How a helical binder meets a (2Fe-2S)-binding protein: questions and answers

The target is a (2Fe-2S)-binding protein, from a family whose cysteines hold an iron-sulfur cluster. Target sequence: MSEIREIKVKVNGEWVTGLVKPGMTLLRFLRDNGFTEVKKGCGAGECGACTVLLDGDAITSCLVLALQADGREVVTIKKKDDPLLEALKEAFVSHGAAQCGFCTPDMIMTAKWLLHENPRPTRDDIRDALSGNLCRCTGYQKIVDAIEYVSRDL

The binder is a 91-residue helical miniprotein, and it is the first template. Starting binder sequence: QFRRILRSFRRRFPHFGRYRLRRLLRQLIWTAGTMEELLNRGYGFDPEFIEFYADLLRFFYDTYGRDDPDIARELEEALRIIDRVRRRQRQ

Structure prediction before any mutation:
């Protein structure tokens, strides 16, 4: 029988305490605690709409248990005072890359992860990191351009 | 519901890039291990969630394991963990 547990997760710099069942996903925990910018998409890792950073790693929150985040830090698209995140948001807008609104938060979070791991990525590195994110557009060119632009200022 | 999601997934995105694939596999393996650990401590899970996880791992094994022995080995280990989770939850 499942037993409810208390966990404490640092979300965007602030500790959040909540009650979870062992099978509760991190996505469900985040949304239940008011972080609705983290969106449910496919529920299977396909779309990437639920992408957050967990201890700096880009993860699909619908496939990670809330218990796995206990004592760890989550960063969502709405984290304040994050210069890289703000630069990415600005670049997506200025390059016209935000018109895929469903996938834009996921692409930005993936880009933040990528640029932390590889500050000088090639365009092929960027395309590889973005592959598998759901975007209904046939071309990722504007998104790649925006990420490349931000990388030049690192 | 989960099976409909898998059918859609197979149809639309059969090929992941190296970064995306490795990141997702690491998560799936980590979560499978956590499920077993929690079962060892007396917790249970929704059987539909366990079956979904097993089906997702098999999808990745069938899709990517043939061409990459390291991916196949990792997925085989994760599948063994999930199979143990399924059996123990049914006792």
């Amino acid at each position: 029988m499942s037993e409810i547990r208390e966990i404490k997760v640092k979300v965007n710099g602030e500790w959040v305490t909540g009650l979870v069942k062992p099978g509760m996903t991190l996505l469900r925990f985040l949304r239940d605690n008011g972080f609705t910018e983290v969106k449910k998409g496919c529920g299977a890792g396909e779309c990437g709409a639920c992408t957050v950073l967990l201890d700096g790693d880009a993860i699909t929150s619908c496939l990670v248990l809330a218990l796995q985040a206990d004592g760890r830090e989550v960063v969502t698209i709405k984290k304040k005072d994050d210069p890289l995140l703000e630069a990415l948001k600005e670049a997506f807008v200025s390059h016209g890359a935000a018109q895929c609104g469903f996938c834009t938060p996921d692409m930005i979070m993936t880009a933040k992860w990528l640029l932390h791991e590889n500050p000088r990525p090639t365009r092929d590195d960027i395309r590889d990191a973005l592959s598998g994110n759901l975007c209904r557009c046939t071309g990722y060119q504007k998104i790649v351009d925006a990420i490349e632009y931000v990388s030049r200022d690192l | 519901q989960f099976r409909r999601i898998l059918r859609s997934f197979r149809r639309r995105f059969p090929h992941f890039g190296r970064y995306r694939l490795r990141r997702l596999l690491r998560q799936l393996i980590w979560t499978a291990g956590t499920m077993e650990e929690l079962l060892n401590r007396g917790y249970g899970f929704d059987p539909e969630f366990i079956e979904f996880y097993a089906d997702l791992l098999r999808f990745f094994y069938d899709t990517y394991g043939r061409d990459d022995p390291d991916i196949a080995r990792e997925l085989e280990e994760a599948l063994r963990i999930i199979d143990r989770v399924r059996r123990r939850q049914r006792q």

The site on the target combines greasy residues (I59, L63, L65, L67, W113), acids (D57, E117, D125, D128) and a loop at A44 to E46. The binder's first helix faces that loop, its long second helix crosses the middle, and its third helix leans on L63 and L65. Every structure and every effect described here is computed by a prediction model, not measured.

Is the first candidate, with F to N at position 9, W to S at position 30 and F to L at position 45, harmful or helpful to the complex with the target? In the template, F9 rests on the target's E46, W30 covers L54, Q68 and R72, and F45 sits against P22 and G23.

Neither; it is predicted to be roughly neutral, and the template stays. N9 still meets E46, but S30 and L45 make only slight contact. New contacts from the binder's F16 and R20 around G132, D128 and A129 may offset the lost aromatic surface.

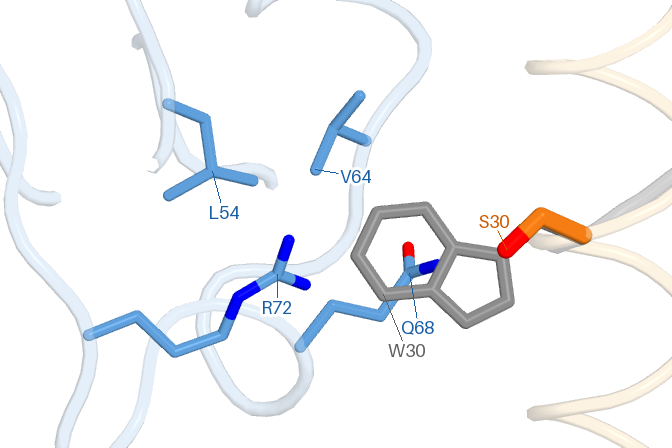
Close-up of W to S at position 30, with the old side chain gray, the new one orange and the target's L54, V64, Q68 and R72 blue. Each close-up shows one of several predicted models, with close polar atoms joined by dashes; the text goes by what most predictions agree on, which may be fewer bonds.

Does combining R to K at position 18, L to Q at position 24 and T to L at position 34 improve binding to the target? R18 lightly touches the target's D128, L24 grazes T60 and L63, and T34 hydrogen-bonds to Q68.

No, the prediction is weaker binding, and the template is kept. The model gives no reliable placement for the new side chains, so contacts cannot explain the result. One possible cost is leucine's inability to hydrogen-bond to Q68.

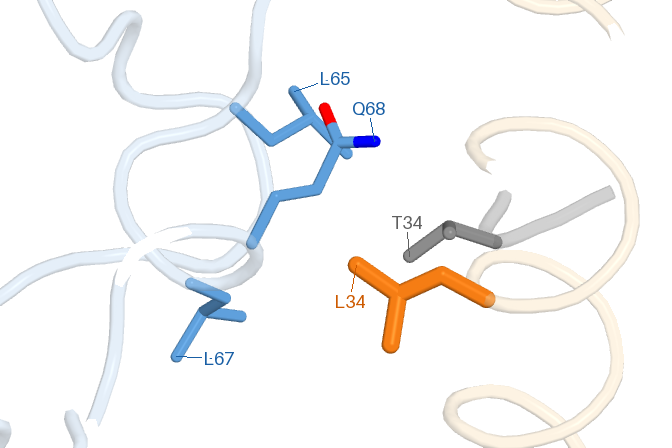
Close-up of T to L at position 34, with the target's L65, L67 and Q68.

What's the verdict on R to K at position 12, L to G at position 24 and Q to N at position 27? R12 and L24 make light contacts, R12 with the target's E46, L134 and R136, and L24 with T60 and L63. Q27 lies on I59, T60 and V64 and hydrogen-bonds to the backbone of T60.

Strongly unfavourable, with much weaker binding predicted; the template stands. Again the new arrangement is too uncertain to read. The shorter N27 and the bare G24 may simply offer too little side chain here, though the trial cannot separate them.

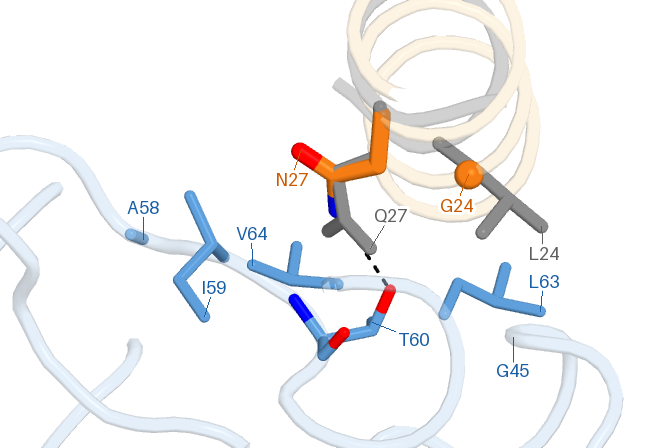
Close-up of Q to N at position 27 and L to G at position 24, with the target's G45, A58, I59, T60, L63 and V64.

Comment on whether R to L at position 20, R to V at position 23 and T to I at position 31 together favour or disfavour binding to the target. R20 forms a salt bridge with the target's D106 and rests on G132. R23 hydrogen-bonds to the backbone of A58, and T31 hydrogen-bonds to Q68 and to the backbone of L63.

They are predicted to disfavour it, so the template remains. No dependable pose shows what replaces the old contacts. A plausible cause is that three polar side chains become greasy ones that cannot hydrogen-bond.

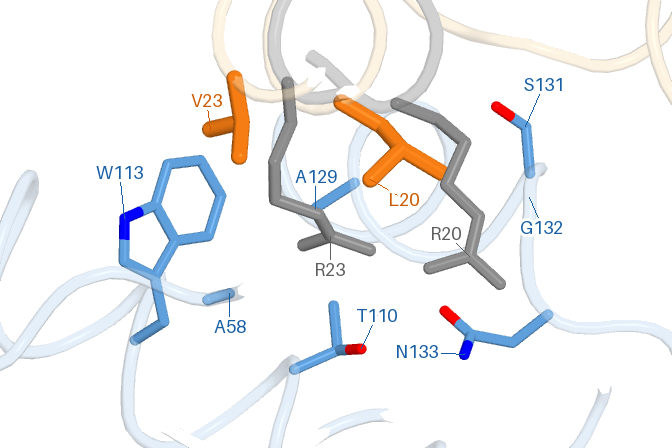
Close-up of R to L at position 20 and R to V at position 23, with the target's A58, T110, W113, A129, S131, G132 and N133.

Is a candidate with R to K at position 20 and R to Q at position 26 harmful or helpful to the complex with the target? R20 has the contacts just described, with D106 and G132, while R26 has no steady contact with the target.

Neither; the predicted effect is about nil, and the template is unchanged. K20 still lies on G132, Q26 touches nothing steadily, and the binder's R23 now reaches W113. Lysine keeps the positive charge at position 20, which may be why little changes.

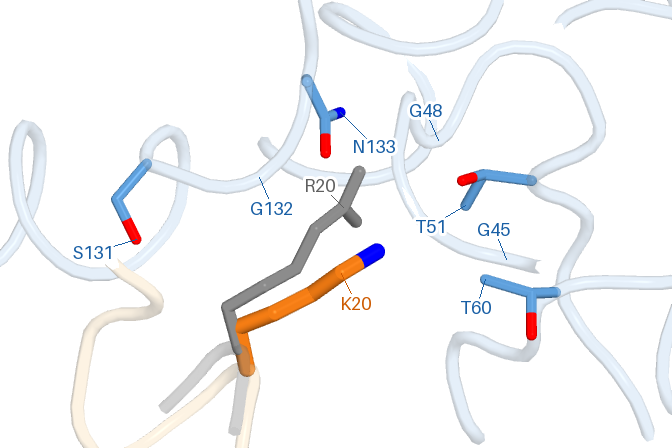
Close-up of R to K at position 20, with the target's G45, G48, T51, T60, S131, G132 and N133.

Does pairing Q to M at position 27 with R to V at position 41 improve binding to the target? Q27 covers I59, T60 and V64 and hydrogen-bonds to the backbone of T60. R41 sits near the target's R5, a like charge.

No, it's predicted to be roughly neutral, and the template holds. M27 loses the hydrogen bond but keeps its neighbours and adds L63, while V41 has no steady contact. Methionine's greasy length suits I59, L63 and V64, which may balance the lost polarity.

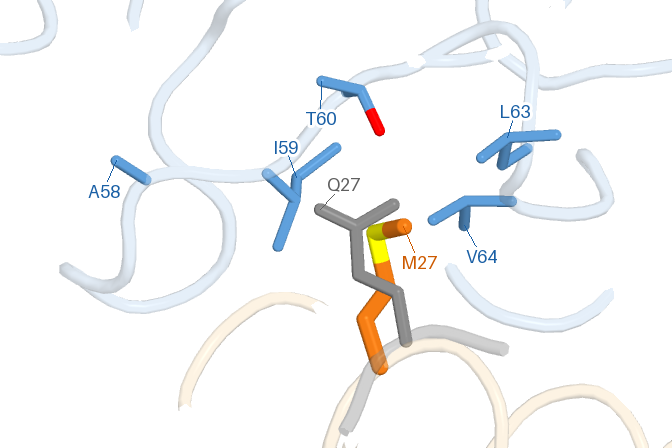
Close-up of Q to M at position 27, with the target's A58, I59, T60, L63 and V64.

What's the verdict on W to F at position 30, T to V at position 31 and G to V at position 44? W30 covers the target's L54, Q68 and R72, T31 hydrogen-bonds to Q68 and to the backbone of L63, and G44's backbone hydrogen-bonds to S2.

Favourable: binding is predicted to improve, and this candidate becomes the template. F30 keeps all three neighbours, V31 hydrogen-bonds to Q68 through its backbone, and V44 lightly touches P22. The whole binder also shifts, bringing Y19 to L114 and N118, so the gain may owe as much to the new pose as to any one substitution.

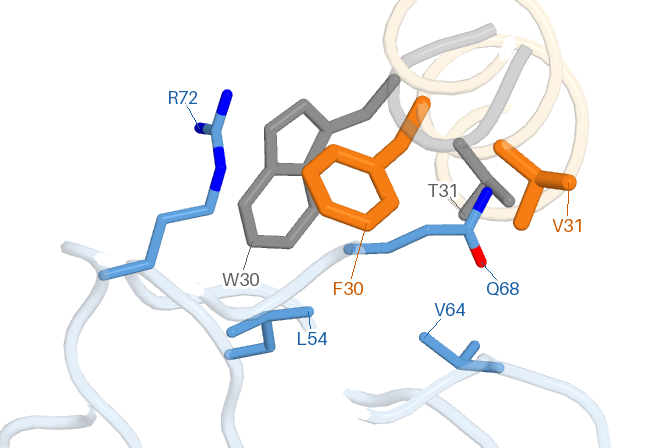
Close-up of W to F at position 30 and T to V at position 31, the old binder laid onto the new pose, with the target's L54, V64, Q68 and R72.

Comment on whether Q to E at position 27, M to S at position 35 and L to F at position 38 favour or disfavour binding to the target. In the new template Q27 lies on I59 and V64 and hydrogen-bonds to T60's side chain and backbone. M35 grazes Q68, and L38 rests on L67 and Q68.

The set is predicted to disfavour binding, and the template stays. E27 and S35 keep their old contacts, but F38 trades L67 for D70. Swapping a greasy neighbour for a charged one is a poor match for phenylalanine and may be part of the cost.

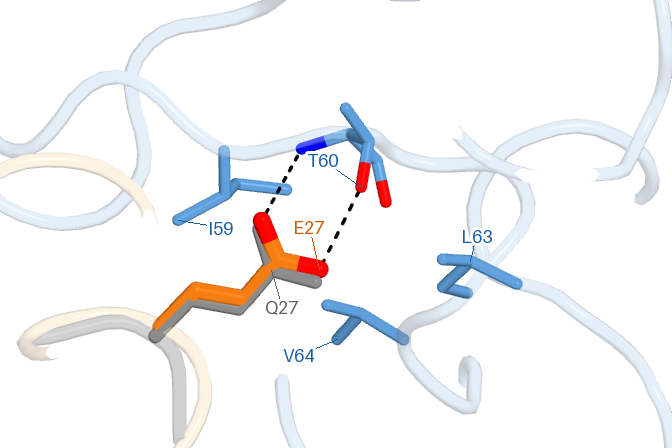
Close-up of Q to E at position 27, with the target's I59, T60, L63 and V64.

Is replacing R with Y at position 22 and Q with H at position 27 harmful or helpful to the complex with the target? R22 lies on W113 and forms a salt bridge with E117; Q27 has the I59, V64 and T60 contacts of the previous question.

Harmful, and by a wide margin in the prediction; the template is retained. The new side chains cannot be placed with confidence. Tyrosine has no positive charge to offer E117, which is one likely loss, but the histidine may matter too.

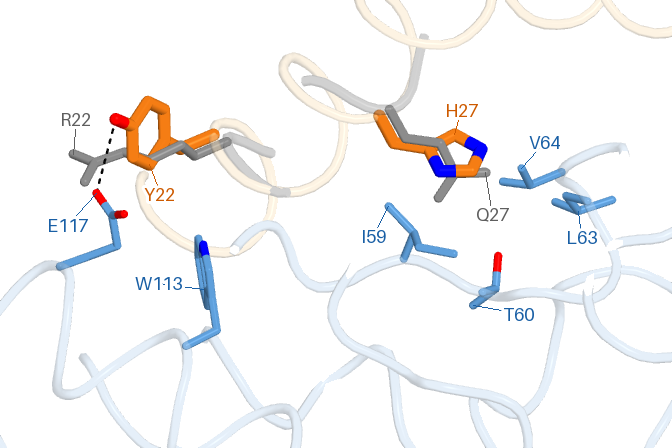
Close-up of Q to H at position 27 and R to Y at position 22, with the target's I59, T60, L63, V64, W113 and E117.

Does a candidate with F to Y at position 9, R to V at position 20 and E to Q at position 37 improve binding to the target? F9 grazes A44, G45 and L63, R20 rests on G132 with a backbone hydrogen bond to D128, and E37 forms a salt bridge with the target's R72.

No, it makes predicted binding far worse, and the template is kept. Y9 gains a hydrogen bond to the backbone of A44, and V20 settles on A129, S131 and G132, but Q37 has no steady contact. The lost charge pairing with R72 may contribute, though the pose also shifts.

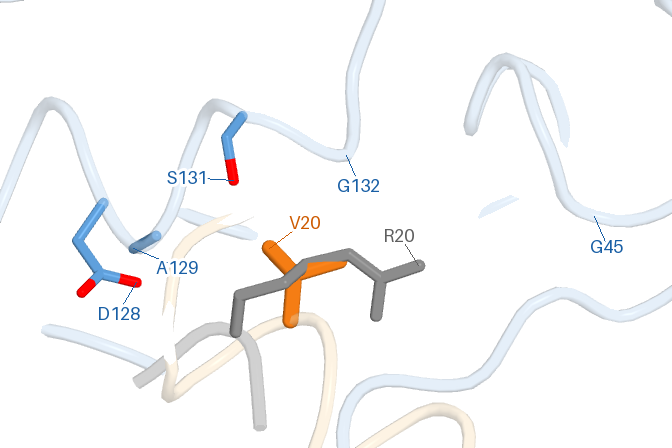
Close-up of R to V at position 20, with the target's G45, D128, A129, S131 and G132.

What's the verdict on R to A at position 20 with Y to V at position 43? R20 has the G132 and D128 contacts just mentioned, and Y43 lies against the target's R5 and L67.

Favourable: stronger binding is predicted, and this candidate is the new template. A20 makes only light contact, while V43 keeps both R5 and L67. The binder's F9 now sits firmly on G45 and L63, but the contacts don't show clearly which change brings the gain.

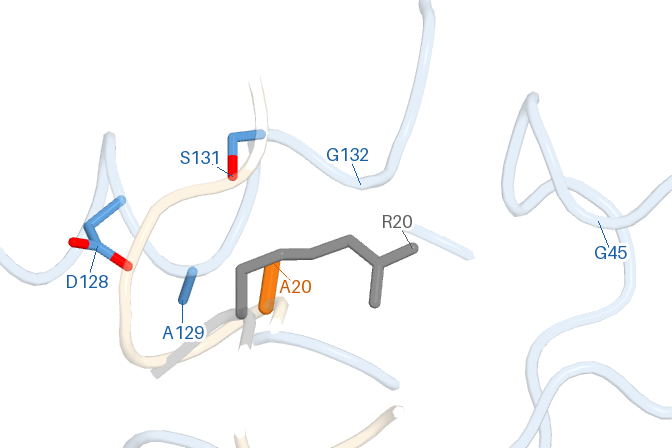
Close-up of R to A at position 20, with the target's G45, D128, A129, S131 and G132.

Comment on whether R to Y at position 4 and R to Y at position 41 favour or disfavour binding to the target. R4 has no steady contact, whereas R41 now forms a salt bridge with D70 and a backbone hydrogen bond to R5.

Together they are predicted to disfavour it, and the template remains. Y4 brushes E46, and Y41 keeps the backbone hydrogen bond but not the salt bridge. Losing the positive charge opposite D70 is the likeliest cost.

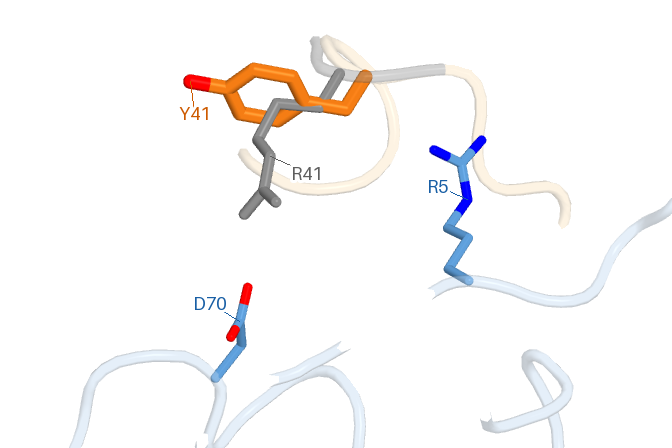
Close-up of R to Y at position 41, with the target's R5 and D70.

Is the trio of F to Y at position 9, F to M at position 45 and D to R at position 83 harmful or helpful to the complex with the target? F9 rests on G45 and L63, F45 on L65, and D83 has no steady contact.

Helpful, the model predicts, and the trio is carried forward in a new template. Y9 stays on L63 and hydrogen-bonds to the backbone of G45, M45 keeps L65, and R83 still touches nothing steadily. The added hydrogen bond may help, but the three substitutions are not separated.

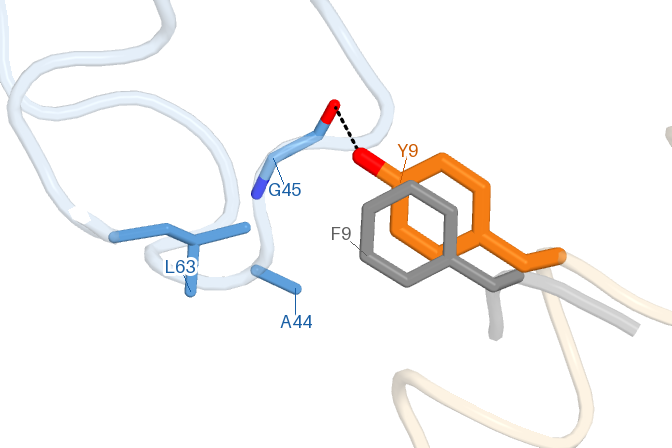
Close-up of F to Y at position 9, with the target's A44, G45 and L63.

Does substituting R with K at position 26 and M with L at position 35 improve binding to the target? R26 forms salt bridges with D57 and E117, and M35 grazes Q68.

No, it is predicted to make binding worse, and the template stays. K26 keeps its salt bridge with D57 but loses the one with E117, while L35 makes only light contact with L65 and Q68. The missing charge pairing is a reasonable suspect.

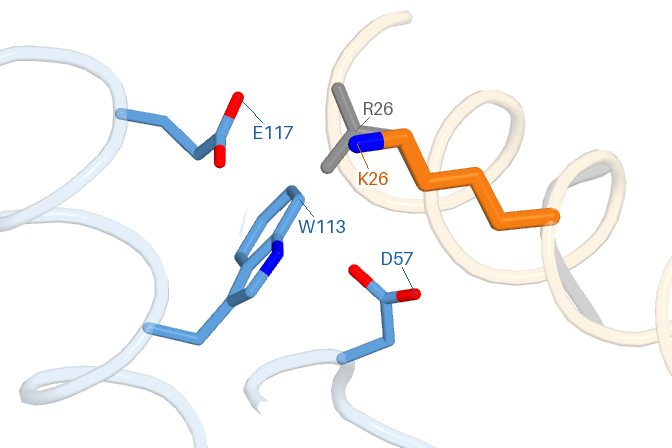
Close-up of R to K at position 26, with the target's D57, W113 and E117.

What's the verdict on L to V at position 6 with F to V at position 59? Neither L6 nor F59 has a steady contact with the target.

Neutral: predicted binding is about unchanged, and so is the template. The valines make no steady contact either. Substitutions this far from the target have little direct way to matter, although some contacts elsewhere do shift, including the loss of R18's salt bridge with D125.

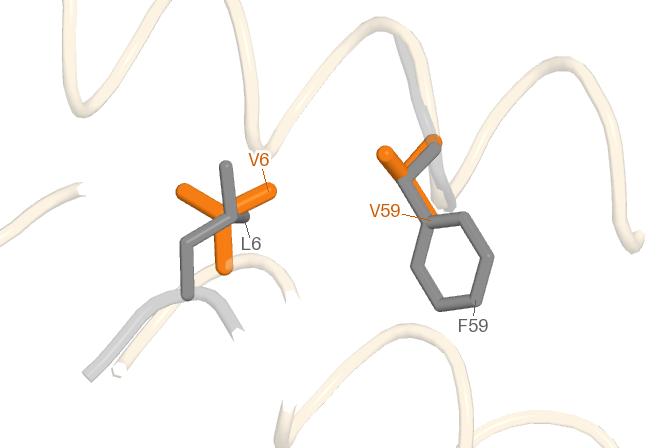
Close-up of L to V at position 6 and F to V at position 59, where no target residue is close enough to be drawn.

Comment on whether G to Y at position 17, R to H at position 18 and G to V at position 42 favour or disfavour binding to the target. G17 lightly touches D128 and S131. R18 forms a salt bridge with D125 and a backbone hydrogen bond to D128, and G42's backbone hydrogen-bonds to R5.

They are predicted to disfavour it strongly, so the template is kept. Y17 lies on D128, and H18 and V42 keep their backbone hydrogen bonds, but the salt bridge with D125 is gone. That loss may contribute; bulk replacing two glycines may also.

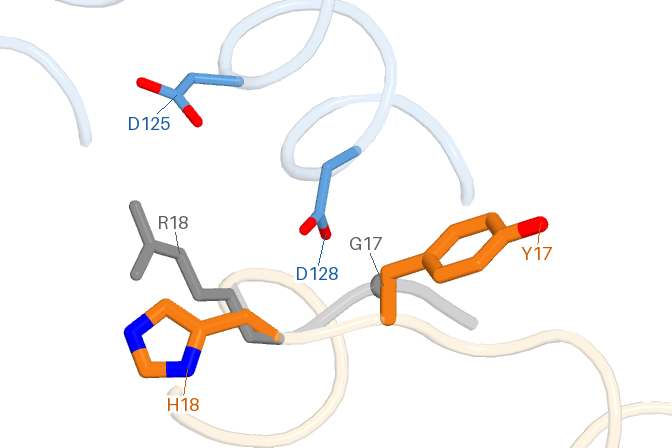
Close-up of R to H at position 18 and G to Y at position 17, with the target's D125 and D128.

Is a candidate carrying I to V at position 5, Y to Q at position 19 and F to Y at position 30 harmful or helpful to the complex with the target? I5 rests on A44 and L63. Y19 covers W113, L114, N118, D125, D128 and A129, and F30 covers L54, Q68 and R72.

Harmful, with a large predicted loss, and the template stands. V5 loses L63, and Q19 loses W113, L114 and N118. Y30 keeps L54 and R72 and even adds hydrogen bonds. The lost aromatic surface at position 19 is the likeliest reason, though not an isolated one.

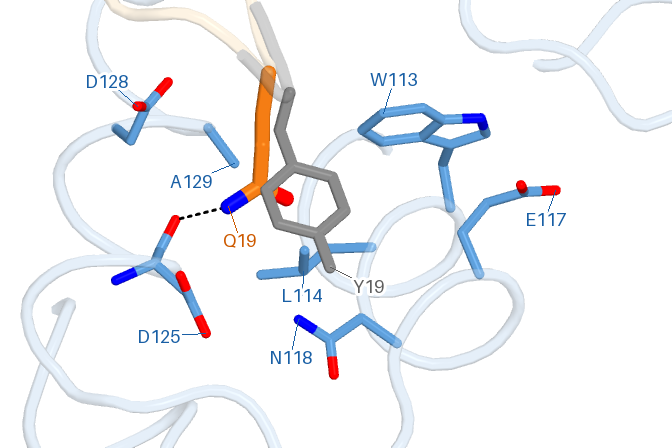
Close-up of Y to Q at position 19, with the target's W113, L114, E117, N118, D125, D128 and A129.

Does changing R to Q at position 12, F to M at position 16 and R to A at position 23 improve binding to the target? R12 lies on E46 and hydrogen-bonds to its backbone, and F16 grazes S131. R23 rests on A58 and W113 and hydrogen-bonds to T110, N133 and the backbone of A129.

No, it's predicted to be roughly neutral, and the template is not replaced. Q12 moves to L134, M16 still grazes S131, and A23 keeps only W113. The contacts don't explain why losing so many hydrogen bonds costs so little.

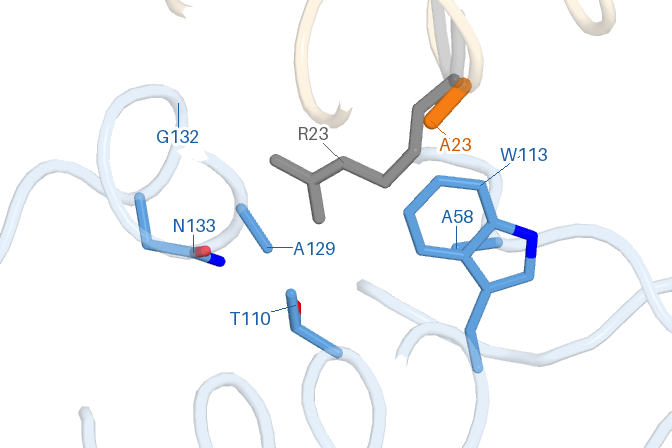
Close-up of R to A at position 23, with the target's A58, T110, W113, A129, G132 and N133.

The best design overall is therefore the template formed by Y9, M45 and R83, which also carries A20, F30, V31, V43 and V44. It is predicted to bind far better than the starting binder. Final binder sequence: QFRRILRSYRRRFPHFGRYALRRLLRQLIFVAGTMEELLNRGVVMDPEFIEFYADLLRFFYDTYGRDDPDIARELEEALRIIRRVRRRQRQ

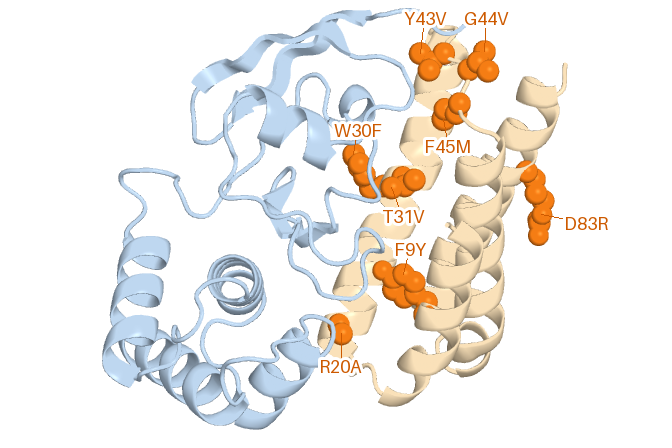
The whole final complex, target pale blue and binder pale orange, with the side chains that differ from the start as orange spheres.

What does this target want from a binder? The predictions favor a second helix that does most of the work. Position 19 suits a broad aromatic beside W113, and position 30 suits phenylalanine over L54, Q68 and R72, although serine there was tolerated in the starting pose. Position 27 wants a side chain long enough to reach I59 and V64: glutamine serves well and methionine passed as neutral, while sets with asparagine, glutamate or histidine fared worse.

Charge should answer charge. Arginines at 18, 22, 26 and 41 face D125, E117, D57 and D70, and a glutamate at 37 faces R72. Sets that removed these pairings from the improved templates usually fared worse, though always alongside other changes, and R18's pairing also vanished in one neutral set. Arginine at 23 looks less essential than its many contacts suggest.

Around the edges, modest greasy side chains at 43 and 45 suit L67 and L65, and tyrosine at 9 can reach the loop at G45, though it also appeared in a poor set. Alanine at 20 belongs to a winning pair, while leucine and valine there came in losing sets. The things to avoid are unpaired acids on the target, short or bare side chains at 24 and 27, and bulk at glycines 17 and 42, with the caution that most of these lessons come from substitutions made together.